Student: The target is the ferrous iron transporter FeoA-like domain-containing protein from Aureispira.

Target sequence: MVLTDLNVGEKAIIENFNNPQVELVMTDMGCPLGTTIELYHKTLSNGPISIKTASGNLLAIRSNEAKNLTIRKQ

Starting antibody Fv, each chain numbered sequentially: VH: EVQLVESGGGLIQPGGSLRLSCAASGLTISRNSMHWVRQAPGKGLEWVSVLLSSGRTVYADSVKGRFTISRNNSKNTLYLQMNSLRAEDTAIYYCARGGNGAFQSWGQGTLVTVSS VL: DIQMTQSPSSVSASVGDRVTITCRASQGDDDKLAWYQQKPGKAPQLLIYAASNLQSGVPPRFSGSGSGTDFTLTITSLQPEDFASYYCQQMNPSGKITFGGGTKVEIK

This is the structural model for those sequences.
């Protein structure tokens, strides 16, 4: 499943990035492969998605970029 | 404390090859986004390449097909193999660690001069 | 690709002056802009990340602001050690990594 499939409050592990440029940004923001994340906020209009990292930080991701994160729901 | 030390720069003729090394301490190269950034003498900074913790690589268009970024995890060392060198590749080459959308740690650089 | 237009290219200033440097991105939907200081013969050093966050150990006279396409680095009271070159840099999921052209801050 991809990150856009996750519901608010659900946790997942990042299994793959389908776009190397998205992987670069996510890795630099503390979310490399194998990281556990939580969906924090999701807009209804295909706007930005917020995830919460294991450290408690929030990271905003555009919906079209979030489709490049392959995840496994926990 | 993080230290990044580049080596392998020198004078080379156009069309030649060089391999740069970046030895790291205070960080694990395989767990970070590791970059090469260059600066021509008297000029600005230019991003060259990244090696991601996954092993994926991305290159600037100006070097794609000629340069190869790699690492040796047991030596904790990053490499840049530069082939088909051109005069415009003349620069100081920096090794850098990515983090928080920025380059948080930098080496002191190694000079590559491509001249006939 | 995102192009970064940095201005001015140089500024002549005195100790105690306020210095403002701007970067304009050709496309803006990300606030992940960084600022660097580079002294002659040295590697760049990170000052500001994510547009406005001060890197540890950087004096508070440095500040960053802006969002979207327009970003500013401000030095509120220039010190002798601040005479250097400054660069902005953007890292963006939809773009490549790019630097501004640089600003040289010189003693008047």
């Amino acid at each position: 499943m991809v990150l856009t499939d996750l519901n608010v409050g659900e946790k997942a592990i990042i299994e793959n990035f389908n776009n190397p440029q998205v992987e670069l940004v996510m890795t630099d923001m503390g979310c490399p492969l194998g990281t556990t994340i939580e969906l924090y906020h999701k807009t209804l209009s295909n706007g930005p998605i917020s995830i919460k990292t294991a450290s408690g930080n929030l990271l905003a991701i555009r919906s079209n970029e979030a489709k490049n994160l392959t995840i496994r729901k926990q | 404390e993080v230290q990044l030390v580049e080596s392998g720069g020198g004078l080379i003729q156009p069309g030649g090859s060089l391999r740069l090394s970046c030895a790291a301490s205070g960080l694990t190269i395989s767990r970070n986004s590791m970059h090469w950034v260059r600066q021509a003498p008297g000029k600005g900074l230019e991003w060259v390449s990244v090696l991601l913790s996954s092993g994926r690589t991305v290159y600037a268009d100006s070097v794609k097909g000629r340069f190869t970024i790699s690492r040796n995890n047991s030596k904790n060392t990053l490499y840049l193999q530069m082939n088909s060198l051109r005069a415009e590749d003349t620069a100081i080459y920096y090794c850098a660690r990515g983090g928080n959308g920025a380059f948080q740690s930098w080496g002191q650089g190694t000079l590559v001069t491509v001249s006939s | 690709d995102i192009q970064m237009t940095q201005s001015p290219s140089s500024v002549s200033a005195s100790v105690g002056d306020r210095v403002t440097i701007t970067c304009r991105a050709s496309q803006g939907d990300d606030d992940k802009l960084a600022w660097y200081q580079q002294k002659p013969g040295k590697a760049p050093q990170l000052l500001i990340y994510a547009a406005s966050n001060l890197q540890s150990g950087v004096p508070p006279r440095f500040s960053g602001s802006g969002s979207g396409t327009d970003f500013t680095l401000t030095i509120t009271s220039l010190q002798p050690e601040d005479f250097a070159s400054y660069y902005c840099q953007q890292m963006n999921p939809s773009g490549k990594i790019t630097f501004g052209g640089g600003t040289k801050v010189e003693i008047k």

Tutor: All structures and binding effects here are model predictions, so experiments might show something different.

Student: What does HC Gly101Arg + HC Phe103Leu do?

Tutor: Predicted affinity is higher, and this variant becomes the running best. In CDR-H3, Gly101 only grazed target Asp28, whereas arginine lies against Val25 on the same helix. Neither residue at HC 103 makes steady target contact. Elsewhere, HC Arg56 reaches target Asn19, and LC Asp31 forms a salt bridge with target Arg62, though near the like-charged Glu65. The mutations come together, so neither can take the credit alone.

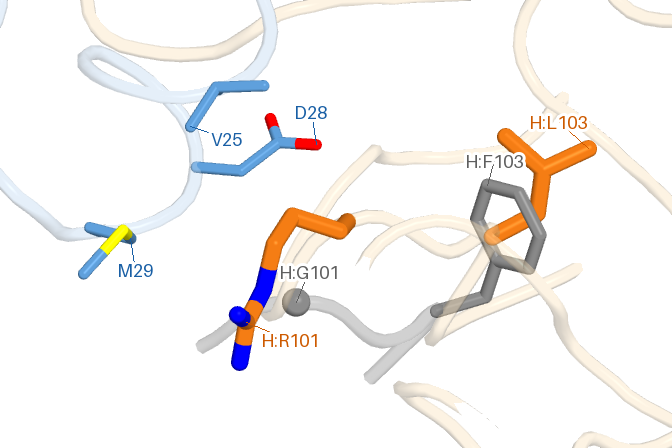
HC Gly101Arg + HC Phe103Leu near target Val25, Asp28 and Met29, with old side chains gray, new ones orange and target residues blue. Here and below, any dashes link polar atoms that lie close in one sampled model; only those that persist from model to model count as bonds in the text.

Student: What about HC Gly99Arg?

Tutor: It is far less likely to bind, by the model. Gly99 in CDR-H3 sits at the fringe of target Asp28. Arginine might seem a natural partner for that acid, but the complex has no reliable predicted arrangement, leaving the cause unclear.

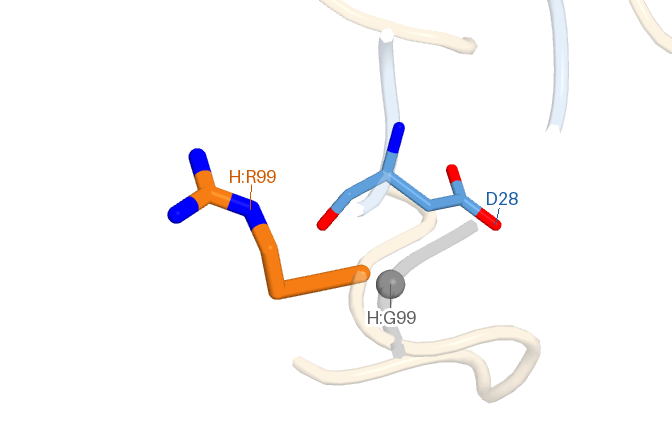
HC Gly99Arg beside target Asp28.

Student: And HC Arg101Pro + LC Asp31Arg?

Tutor: The pair is predicted to bind much more weakly, with no dependable placement on the target. It removes both the arginine resting on target Val25 and the CDR-L1 aspartate paired with target Arg62. Proline also constrains the backbone, but this variant cannot separate these effects.

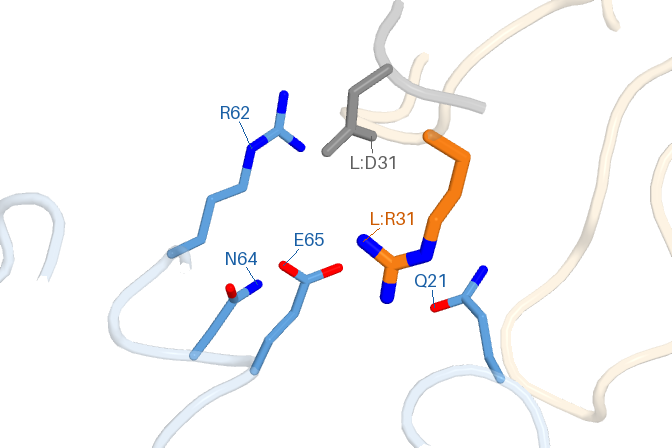
LC Asp31Arg, laid onto the earlier design's pose, with target Gln21, Arg62, Asn64 and Glu65.

Student: How does HC Arg101Trp fare?

Tutor: Predicted affinity is much lower. Tryptophan keeps the contact with target Val25, hydrogen-bonds to its backbone and reaches Met29. However, LC Asp29 and Asp31 lose their salt bridges to target Arg62, and LC Asp30 ends up near the like-charged Glu65. The bulky ring may gain its local fit by displacing the light chain.

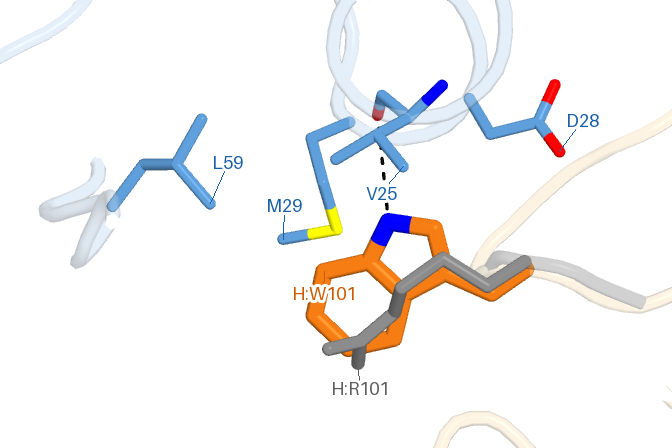
HC Arg101Trp among target Val25, Asp28, Met29 and Leu59.

Student: What happens with LC Asn92Asp?

Tutor: The model makes binding far less likely and settles on no clear pose. Asn92 in CDR-L3 has a backbone hydrogen bond with target Gln21. Aspartate is nearly the same shape, so the added charge may be responsible, though that contact doesn't explain the loss.

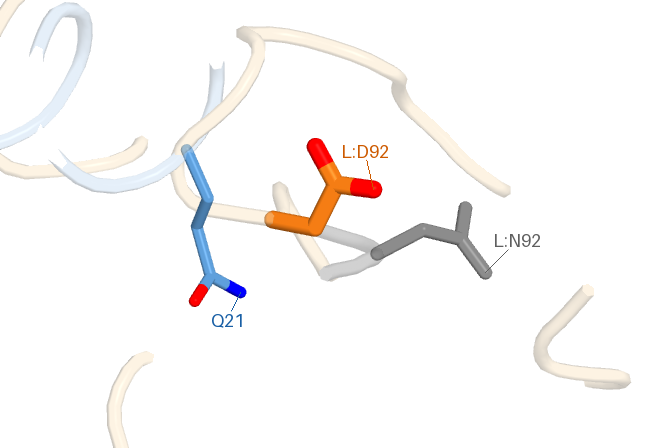
LC Asn92Asp, laid onto the earlier design's pose, beside target Gln21.

Student: What about LC Asp31Arg by itself?

Tutor: This is predicted to bind far more weakly, and its position is uncertain. Reversing the charge could relieve repulsion from target Glu65, but it replaces the salt bridge to target Arg62 with a meeting of positive charges. This mutation alone could account for the earlier result with proline, so proline's own effect stays unknown.

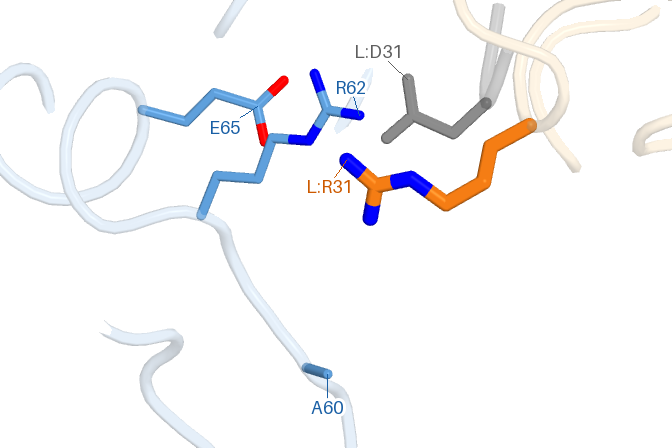
LC Asp31Arg near target Ala60, Arg62 and Glu65.

Student: And LC Asp31Asn?

Tutor: Predicted affinity is lower, though the drop is smaller than with arginine. Neutral asparagine only brushes target Arg62, and neighboring LC Lys32 comes away from target Gln21 and Val25. Together, these variants suggest that the negative charge at LC 31 is worth having despite nearby Glu65.

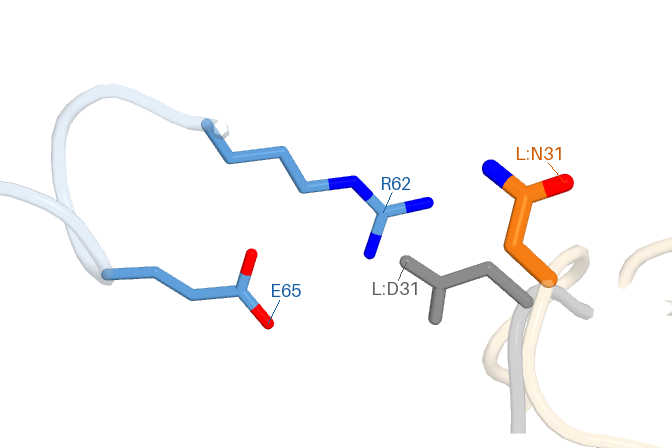
LC Asp31Asn with target Arg62 and Glu65.

Student: What comes of HC Gly98Arg + HC Gly99Arg?

Tutor: Predicted affinity is about the same, and the running best stays. Both glycines were marginal to target Asp28. Arg98 now forms a salt bridge with it and touches target Leu24, while Arg99 remains peripheral. HC Arg31 and Ser53 gain contacts with target Pro32 and Glu23, respectively. Against that, HC Ser33 and Asn100 lose hydrogen bonds to Asp28, and LC Asp29 loses its bridge to target Arg62. Arg98 seems to offset the cost of Arg99, but is not tested alone.

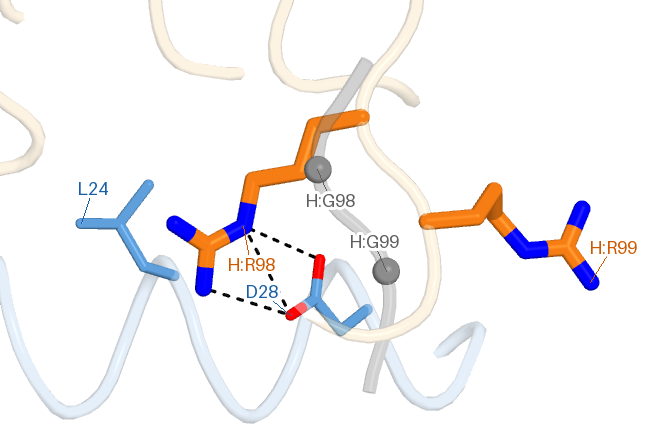
HC Gly98Arg + HC Gly99Arg next to target Leu24 and Asp28.

Student: How about HC Ser54Arg?

Tutor: By the model, it is much less likely to bind, and no convincing complex emerges. Ser54 in CDR-H2 hydrogen-bonds to target Glu23 and nestles against Leu33. Arginine complements the glutamate's charge but is probably too long for a spot that suits a small hydroxyl.

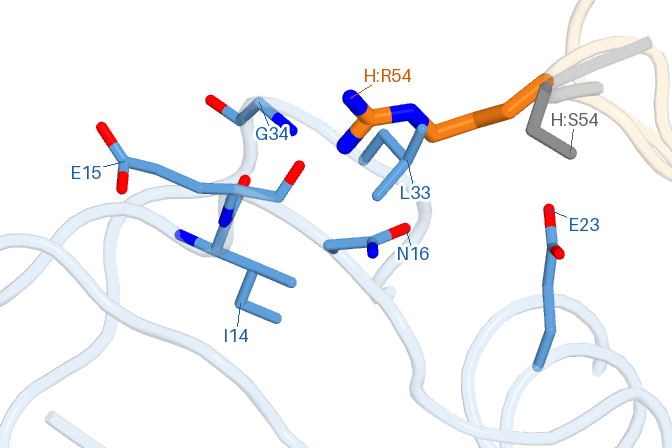
HC Ser54Arg, laid onto the earlier design's pose, near target Glu23, Leu33 and Gly34.

Student: What does LC Asp30Asn do?

Tutor: Predicted affinity falls sharply, and the pose becomes uncertain. In the running best, Asp30 also forms a salt bridge with target Arg62. The amide keeps the size and drops the charge, which suggests that this target loop prefers an acidic CDR-L1.

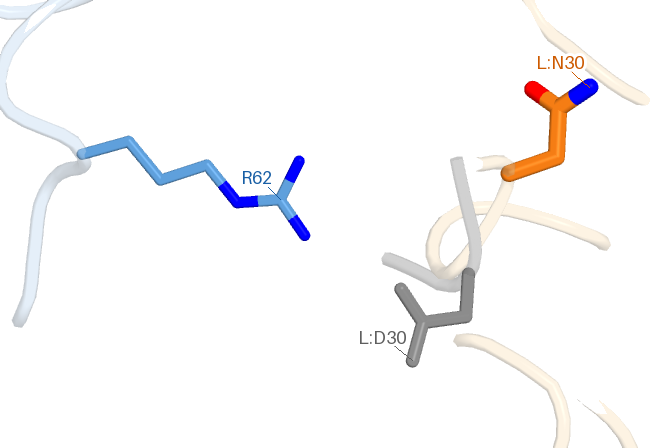
LC Asp30Asn, laid onto the earlier design's pose, with target Arg62.

Student: And LC Pro93Glu?

Tutor: That variant is predicted to bind more weakly. Pro93 in CDR-L3 only skims target Gln21, and glutamate makes just glancing contact with it and Asn19. HC Asn100 also loses its backbone hydrogen bond to target Asp28. Proline may help by holding the loop's shape.

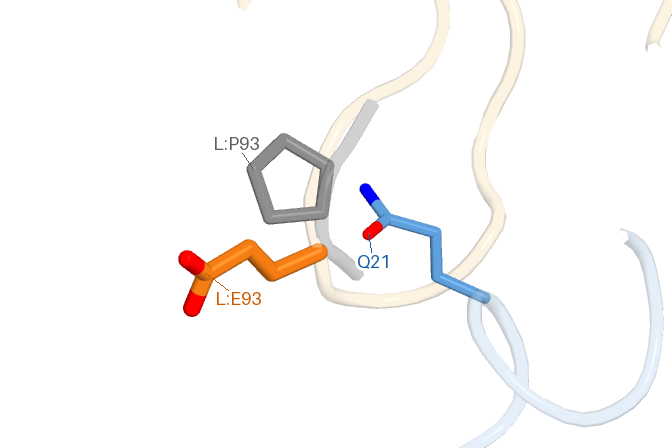
LC Pro93Glu beside target Gln21.

Student: What about LC Lys32His?

Tutor: Binding is far less likely, by the model, which cannot place the antibody with confidence. Lys32 in CDR-L1 stretches along target Gln21 and Val25 and forms a salt bridge with Glu65, despite lying near positive Arg62. Histidine is shorter and mostly neutral, so it probably cannot fill both roles.

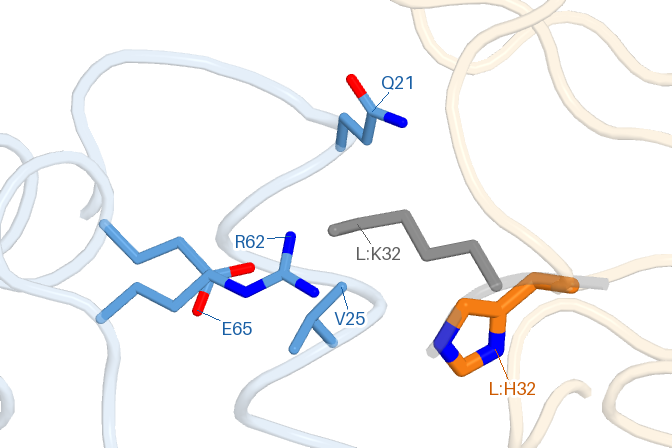
LC Lys32His amid target Gln21, Val25, Arg62 and Glu65.

Student: How does LC Ile97Phe turn out?

Tutor: It is predicted to bind more tightly and becomes the running best. Ile97 in CDR-L3 had no lasting target contact, while the larger ring reaches target Leu24, plausibly burying more of that hydrophobic side chain. Backbone hydrogen bonding to target Asp28 shifts from HC Asn100 to Gly99 and Arg101. LC Asp31 settles against target Arg62, and LC Lys32 leaves target Val25.

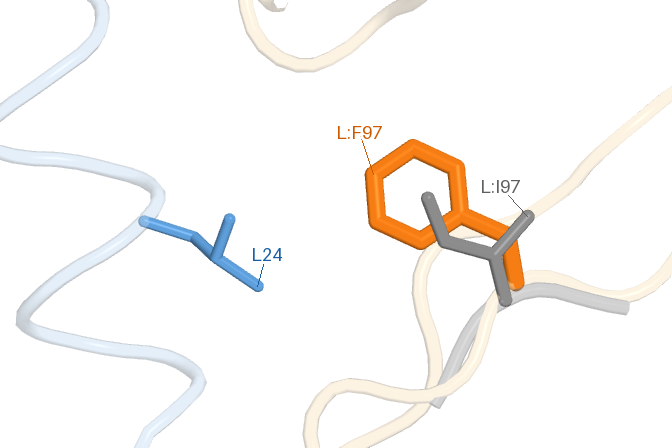
LC Ile97Phe with target Leu24.

Student: And HC Gly98Thr?

Tutor: Predicted affinity is higher, so this is carried forward as the running best. Glycine hardly met target Asp28, whereas threonine sits against Leu24, probably adding to the nonpolar cover there. HC Leu52 gains contact with target Pro20, and HC Asn100 has a backbone hydrogen bond with Asp28 again. HC Ser33 and Gly99 give up their bonds to Asp28, and HC Arg56 rests less on target Asn19.

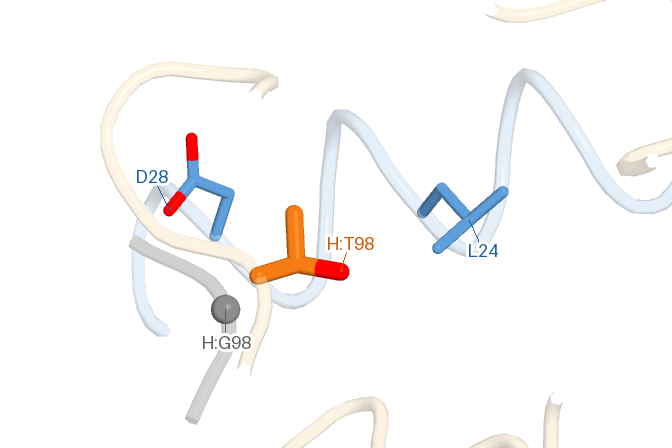
HC Gly98Thr near target Leu24 and Asp28.

Student: What does HC Arg31Gln change?

Tutor: Predicted affinity is essentially unchanged, and the mutation is not kept. Both side chains at this CDR-H1 position only graze target Thr27, so the charge appears to contribute little.

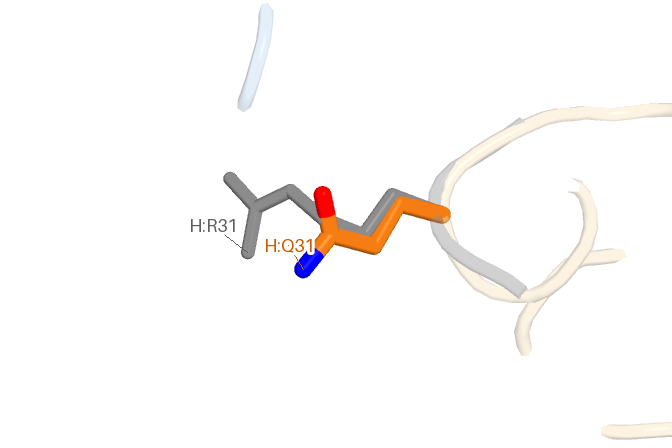
HC Arg31Gln, with no target residue close enough to be drawn.

Student: What about LC Asp29Gly?

Tutor: The variant is predicted to bind much more weakly. Asp29 forms a salt bridge with target Arg62, while glycine makes no stable contact. LC Lys32 also loses target Gln21 and Glu65, suggesting that CDR-L1 loosens more widely. New contacts from HC Ser33 to target Leu24 and HC Arg56 to target Asn19 do not compensate.

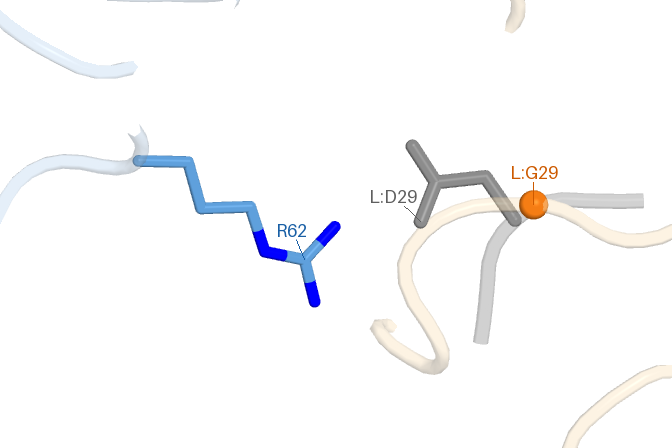
LC Asp29Gly beside target Arg62.

Student: And HC Arg31Lys?

Tutor: It is about as likely to bind, by the model, so the running best stands. Like arginine and glutamine, lysine scarcely reaches target Thr27, which fits a tolerant position at the interface's edge.

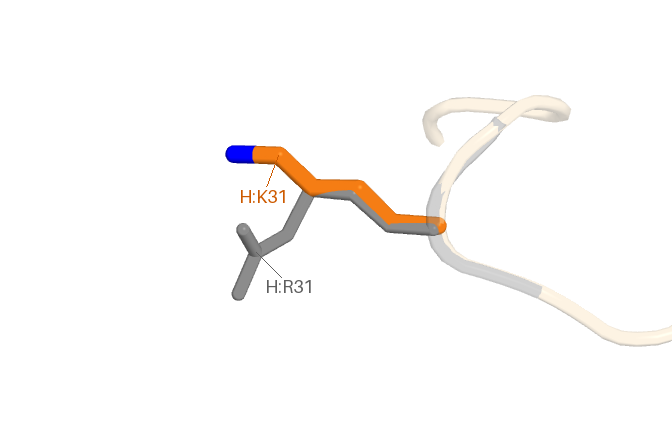
HC Arg31Lys, with no target residue near enough to be drawn.

Student: Which design is best overall?

Tutor: The one carrying HC Gly98Thr + HC Gly101Arg + HC Phe103Leu + LC Ile97Phe. Its predicted affinity is much higher than the starting design's, and its interface is modelled with confidence.

Final sequence: VH: EVQLVESGGGLIQPGGSLRLSCAASGLTISRNSMHWVRQAPGKGLEWVSVLLSSGRTVYADSVKGRFTISRNNSKNTLYLQMNSLRAEDTAIYYCARTGNRALQSWGQGTLVTVSS VL: DIQMTQSPSSVSASVGDRVTITCRASQGDDDKLAWYQQKPGKAPQLLIYAASNLQSGVPPRFSGSGSGTDFTLTITSLQPEDFASYYCQQMNPSGKFTFGGGTKVEIK

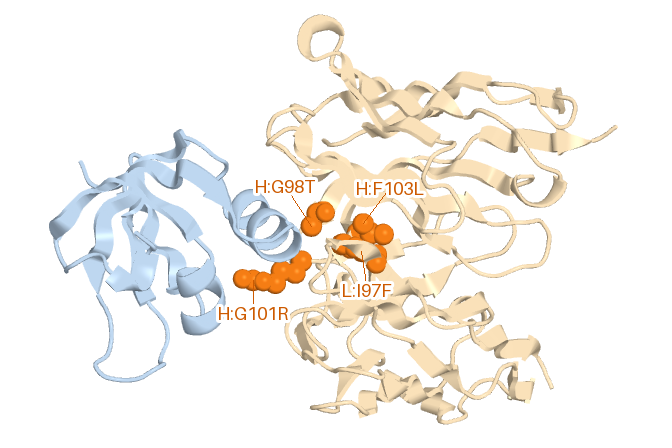
The whole final complex, with the target pale blue, the binder pale orange and side chains that differ from the start as orange spheres.

Student: So what does this target want from a binder?

Tutor: The predictions favor nonpolar cover on the target helix around Leu24, supplied by HC Leu52 and Thr98 and LC Met91 and Phe97, with HC Leu52 and Val58 against target Pro20. Hydrogen bonds surround that patch. The small HC Ser54 meets target Glu23, and HC Arg56 reaches the backbone of target Phe17 and Asn19. Backbone hydrogen bonds link HC Asn100 and Arg101 to target Asp28, and LC Met91 and Asn92 to target Gln21.

Near target Arg62, they favor aspartates at LC 29, 30 and 31, with a long, positive LC Lys32 for target Glu65. They disfavor removing those charges, adding acids at LC 92 or 93, or placing arginine at HC 54, arginine alone at HC 99 or tryptophan at HC 101. A nearby opposite charge or an extra contact is not enough to justify a mutation if the rest of the interface has to give way.